# A helical minibinder against a group 1 family glycosyltransferase

A tyrosine stands on one helix of this group 1 family glycosyltransferase from Eubacteriales, with leucine and phenylalanine on one side and basic residues on the other. Further tyrosines and a lysine-bearing loop complete the site. A 72-residue minibinder was modeled against it, making contact through its second and third helices. All structures were computed, and the binding outcomes were predicted from them rather than measured.

Target sequence: MRNIYFNGMILNNNPTGLGVYTENILDRLLEKYHVNYLVVHNKEYVKDNIKNIDKTKMIDLEYKDSKISFLFRNYKFRKFVKENVDIKNDIVYSPTQHGLNIKGLKQIITIHDLMPLLYPKGRVHQYYYYKYILPKVIKHVNYIITVSENTKEDIIKYYNVDPNIIHVIYNGVDKPGNIGVDESKAYIFNKYKLQNYLLMVGINYKYKNLHRVIEAYNKIKNTIDTKLVIVGNYKVAYGRELIKLTQELNLENNVLFLGYVSREEKEMLYKAANMFIYPSLYEGFGIPVLEAMSNGVPVACSNSSSLPEVAKDAAVMFDPNSIDEIEKSIKEVFYLDKSSRNKIIELGFNNVKKFSWDTAAKSVFNVISKLN

Starting binder: LKELLAKAKNSKEAKKILEPEMDILFDELDKLYERLDEEDADEEAVDKEIEPVMERIYEVSNLLREVEALED

Each design changed the parent sequence, the best one up to that point. Changes always refer to binder residues.

## Design 1: E51->Y/L64->M

E51->Y/L64->M increased predicted affinity. On helix 3, the glutamate had only grazed the target's F72, whereas tyrosine lay against both F72 and Y75, plausibly a better match for an aromatic surface. Methionine kept the leucine's contact with target Y128 and also reached V124. Either could have supplied the gain, and both entered the parent sequence.

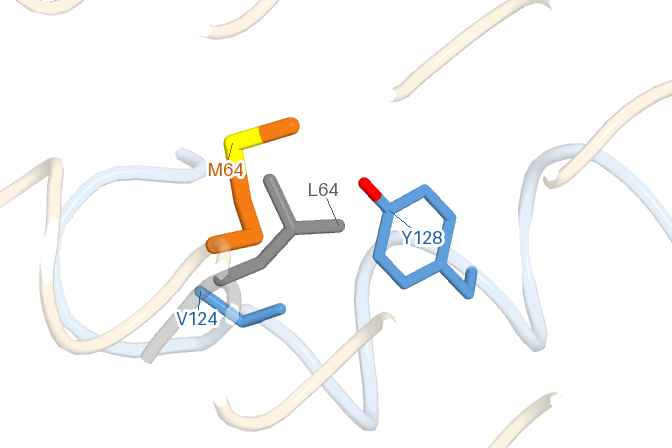
L64->M beside target V124 and Y128, with the old side chain gray, the new one orange and target residues blue. Here and below, any dashes link polar atoms that lie close in one sampled model; the text counts only contacts that most of the models share.

## Design 2: D23->K/D47->P

With D23->K/D47->P, the design scored about level with the parent sequence. Lysine on helix 2 still touched the target's Y132 but lacked the aspartate's hydrogen bond. Proline on helix 3 gave up a hydrogen bond to target Y75 and a salt bridge to K79. These links appeared dispensable, although a new hydrogen bond from binder E19 to target Y128 may have compensated. Neither change was kept.

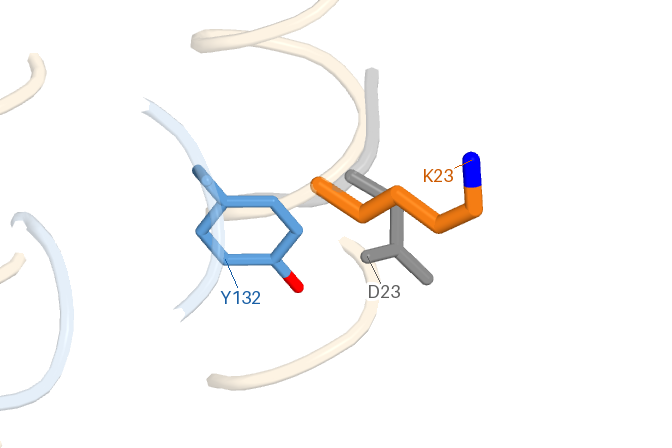
D23->K next to target Y132.

## Design 3: V46->I/M54->F/Y58->E

Predicted affinity rose with V46->I/M54->F/Y58->E, all on helix 3. Phenylalanine met the same target residues as methionine, L71, F72 and Y75, and its rigid ring may have filled that hydrophobic patch better. Glutamate lost the tyrosine's contact with target S69 but hydrogen-bonded to H125. Isoleucine just reached Y75, which valine had not. All three were carried forward, their separate contributions unknown.

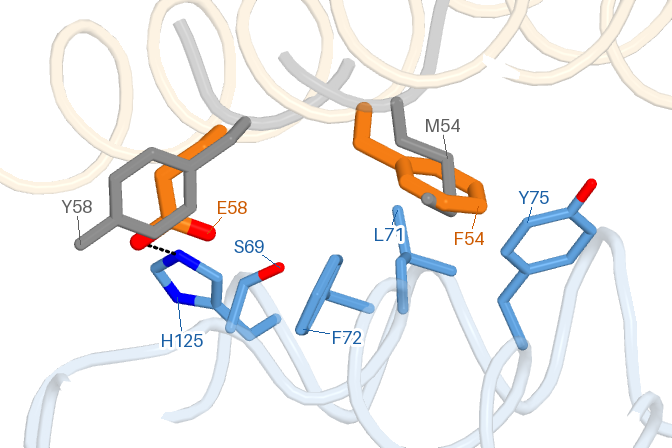
M54->F and Y58->E among target S69, L71, F72, Y75 and H125.

## Design 4: L36->H/I57->T

L36->H/I57->T scored far below the parent sequence and was discarded. Histidine on helix 2 kept the leucine's contact with target Y75, extended to R78, K79 and K82, and formed hydrogen bonds. Threonine, like isoleucine, touched target L71. The added contacts did not explain the decrease. One possibility was the cost of burying polar groups where hydrocarbon had been.

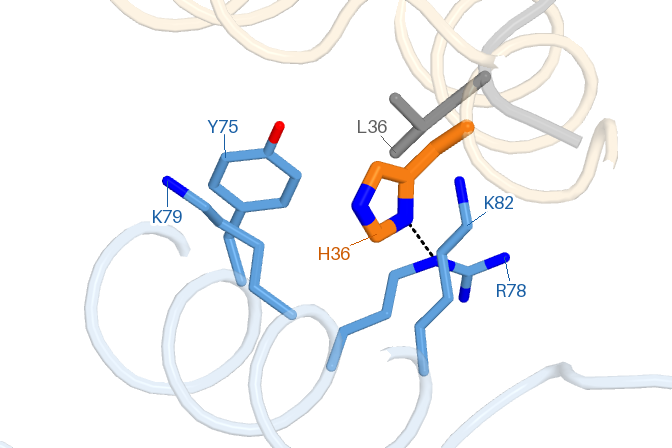
L36->H with target Y75, R78, K79 and K82.

## Design 5: Y33->K/L36->F/D72->H

Y33->K/L36->F/D72->H sharply decreased predicted affinity, and the binder could not be placed reliably. In the parent sequence, Y33 had rested against the target's Y75 and R78, L36 had touched Y75, and D72, at the binder's end, had made no lasting contact. Lysine near R78 might have been repelled, or phenylalanine might have crowded Y75. None was retained.

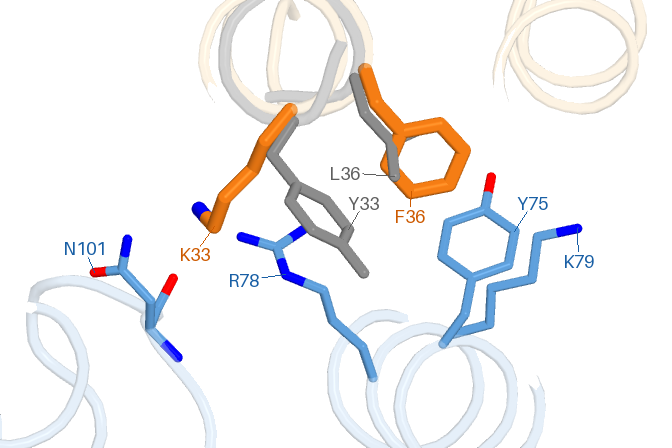
Y33->K and L36->F laid onto the earlier pose, near target Y75, R78, K79 and N101.

## Design 6: I46->K/F54->D

The I46->K/F54->D design fell far below the parent sequence and was dropped. No dependable binding geometry emerged. I46 had only brushed the target's Y75, while F54 had covered L71, F72 and Y75. Aspartate was the likelier culprit, since a small charged group is costly to bury in a hydrophobic patch, though the lysine was not tested separately.

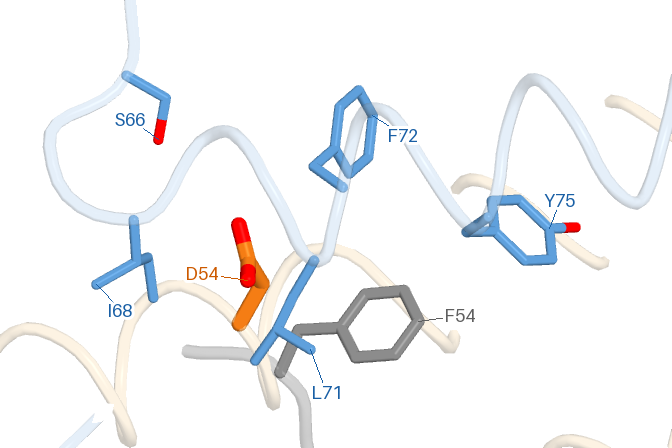
F54->D facing target S66, I68, L71, F72 and Y75.

## Design 7: E19->H/S61->G

E19->H/S61->G left predicted affinity essentially unchanged. On helix 2, histidine traded the glutamate's salt bridge to target K131 for a hydrogen bond to Y128. On helix 3, serine had lain against target H125 and Y128, while glycine only skimmed V124 and H125. Binder M64 regained contact with Y128, so losses and gains may have balanced. The parent sequence stayed as it was.

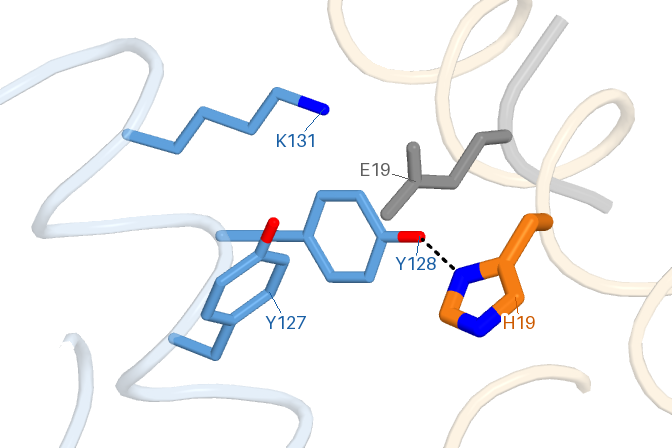
E19->H beside target Y127, Y128 and K131.

## Design 8: E19->R/L36->I/E43->Q

Predicted affinity decreased with E19->R/L36->I/E43->Q. Arginine lost the salt bridge to target K131 and, unlike histidine, put a full positive charge nearby while making only faint contact with Y128. Binder M22 and D23 also stopped nestling against target Y132. Isoleucine preserved the contact with Y75, and glutamine removed a negative charge near target E83. Any relief of repulsion was evidently outweighed, and the changes were left behind.

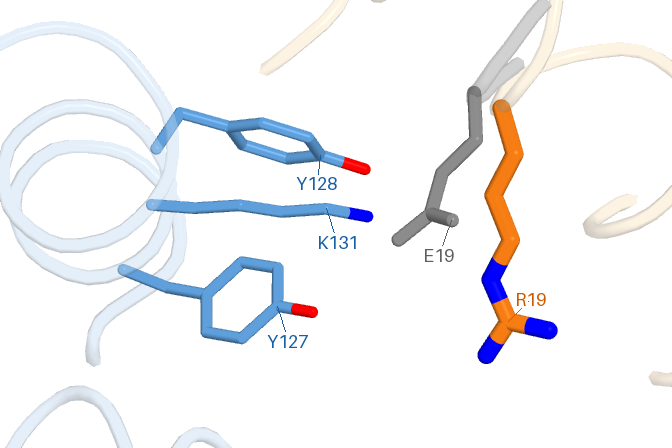
E19->R near target Y127, Y128 and K131.

## Design 9: K15->R/D47->E

K15->R/D47->E scored above the parent sequence. Lysine on helix 2 had made no persistent contact, but arginine lay against the target's P120 and Y127, as its flat guanidinium group is well suited to do. Glutamate kept the aspartate's hydrogen bond to target Y75 and salt bridge to K79, and its longer chain also leaned on the Y75 ring. Nearby on helix 2, binder E19 and D23 gained backbone hydrogen bonds with target Y132. Both changes joined the parent sequence, with the credit undivided.

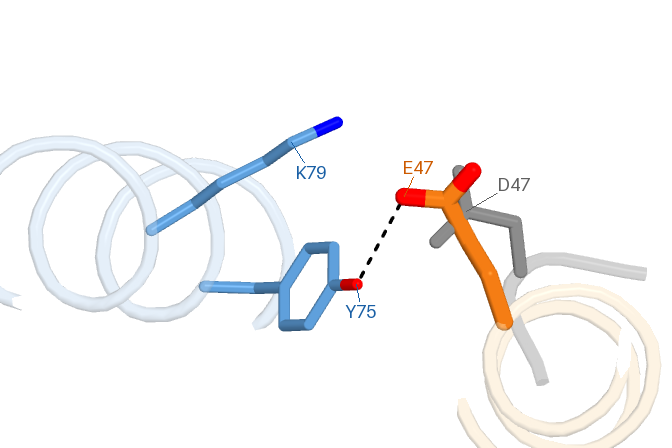
D47->E with target Y75 and K79.

## Design 10: D37->T/F54->Y

A steep decrease in predicted affinity followed D37->T/F54->Y, and neither change was kept. The model gave no trustworthy arrangement of the chains. D37 on helix 2 had formed salt bridges with the target's R78 and K82, which neutral threonine could not replace. Tyrosine added a hydroxyl to the ring that had faced target L71, F72 and Y75, possibly a further penalty.

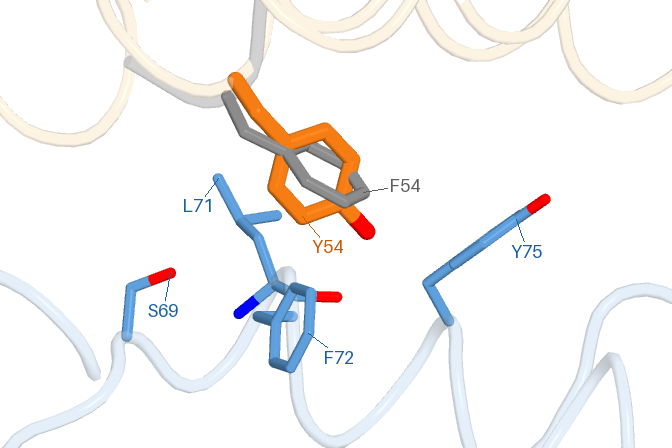
F54->Y laid onto the earlier pose, with target S69, L71, F72 and Y75.

## Design 11: E68->I/E71->Q

E68->I/E71->Q scored far below the parent sequence and was set aside. At the end of helix 3, E68 had lain along the target's K121 and hydrogen-bonded to the G122 backbone, while E71 had paired with the K121 charge. Isoleucine merely grazed K121 and V124, and glutamine made no stable contact. Removing both acids probably loosened the hold on this loop.

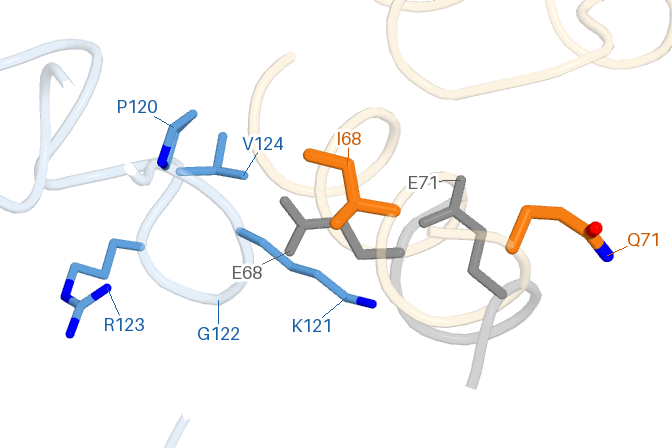
E68->I and E71->Q at target P120, K121, G122, R123 and V124.

## Design 12: E47->R/E68->R

Predicted affinity dropped greatly with E47->R/E68->R, so both were rejected. R47 still touched the target's Y75 but lost the hydrogen bond and the K79 salt bridge. R68 met target P120 instead of K121 and G122, and binder R15 lost P120 and Y127. Each change put a positive charge near a target lysine, making repulsion a reasonable explanation.

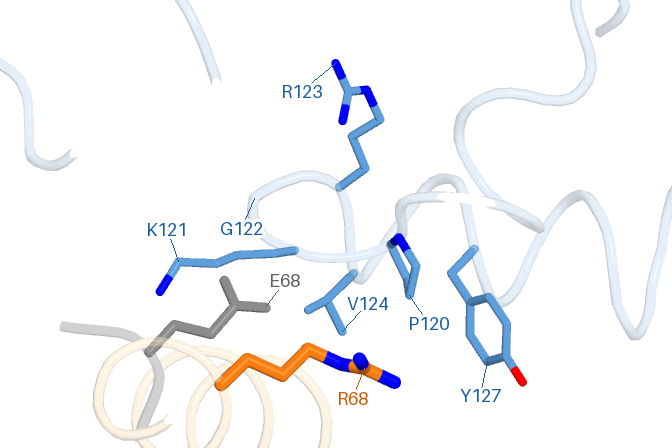
E68->R with target P120, K121, G122, R123, V124 and Y127.

## Design 13: D30->W/E47->W/I57->M

D30->W/E47->W/I57->M placed the design far below the parent sequence, with its position on the target uncertain. The tryptophans replaced acids that had paired with target K136 and K79, and methionine replaced the isoleucine touching L71. Since proline at 47 had been tolerated in design 2, added bulk or the loss of D30 seemed likelier causes than the missing K79 bridge. None went forward.

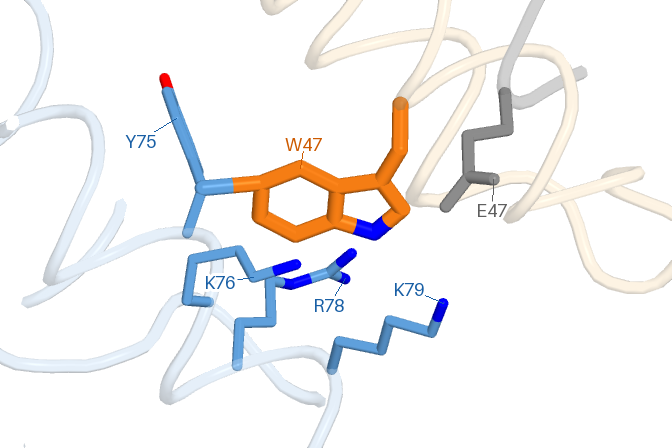
E47->W near target Y75, K76, R78 and K79.

## Design 14: I50->V/E71->N

I50->V/E71->N lowered predicted affinity. Valine on helix 3 still touched the target's Y75, though with less hydrocarbon to offer. Asparagine lost the salt bridge to target K121, and binder E19 and D23 lost their backbone hydrogen bonds with Y132. Reduced packing or the missing charge could have accounted for the result. The parent sequence stood.

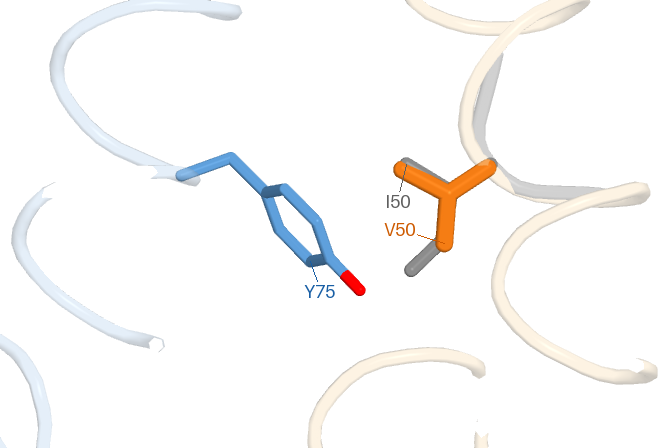
I50->V against target Y75.

## Design 15: M22->Q/I24->R/E58->Y

The M22->Q/I24->R/E58->Y design scored far below the parent sequence, gave no credible complex and was abandoned. M22 on helix 2 had rested against the target's Y128 and Y132, a surface probably less suited to polar glutamine. I24 had not engaged the target, so arginine might have disturbed the binder's own fold. Tyrosine replaced the glutamate bonded to target H125, but had been accommodated there in the starting binder.

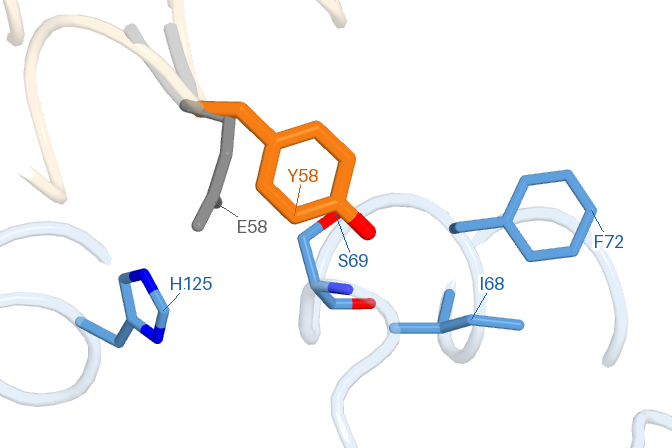
E58->Y laid onto the earlier pose, near target I68, S69, F72 and H125.

## Design 16: F54->Y/E71->D

With F54->Y/E71->D, predicted affinity decreased, and neither was adopted. Tyrosine touched the target's L71 and Y75 but no longer F72, while binder I50 and Y51 lost Y75. The shorter aspartate kept its charge yet scarcely reached target K121. Because Y54 gave a defined complex here, the larger decrease in design 10 hinted at a role for D37.

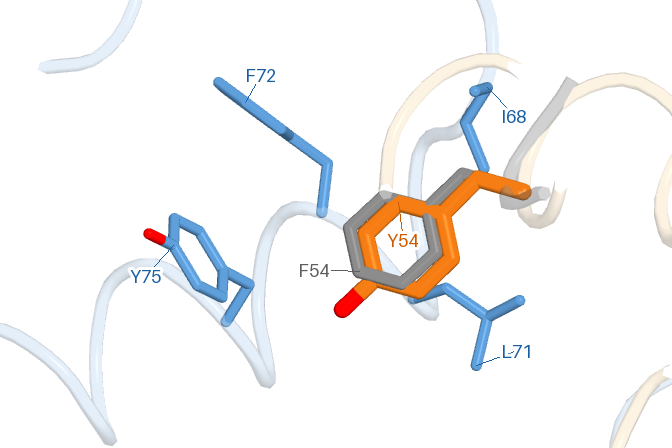
F54->Y with target I68, L71, F72 and Y75.

## What the predictions favored

Design 9 was the best overall. It carried K15->R/V46->I/D47->E/E51->Y/M54->F/Y58->E/L64->M and scored far above the starting binder, with a confidently predicted interface.

Final binder: LKELLAKAKNSKEARKILEPEMDILFDELDKLYERLDEEDADEEAIEKEIYPVFERIEEVSNLMREVEALED

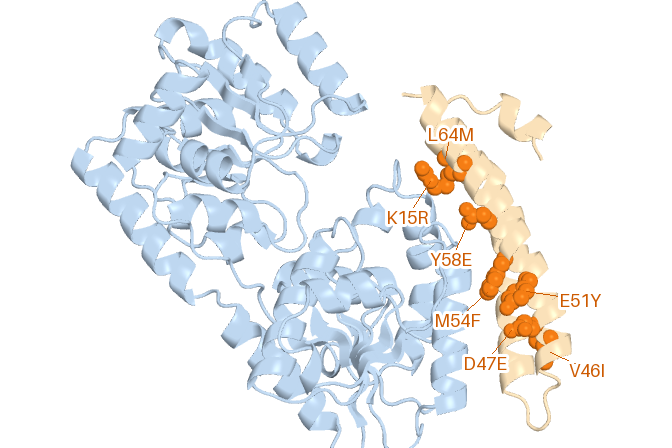
The final complex, with the target pale blue, the binder pale orange and side chains that differ from the start as orange spheres.

Changes always came in groups, so individual preferences remained inferences. The predictions favored hydrophobic and aromatic cover for the target's L71, F72 and Y75, supplied by binder Y33, L36, I50, Y51, F54 and I57. Binder M22 and F26 covered the target's Y128 and Y132, M64 met V124, and R15 reached P120 and Y127.

Around these patches, the models favored acids facing the target's basic residues: D30 at K136, D37 at R78 and K82, and the long glutamates E68 and E71 at the K121 loop. Glutamate also suited positions 19 and 47, though their salt bridges could be lost without a net predicted cost.

The lower-scoring designs argued against positive charge at binder positions 19, 33, 47 and 68, polar replacements at 22, 36, 54 and 57, tryptophan at 30 and 47, and shortening or neutralizing the acids that held the target's K121 loop.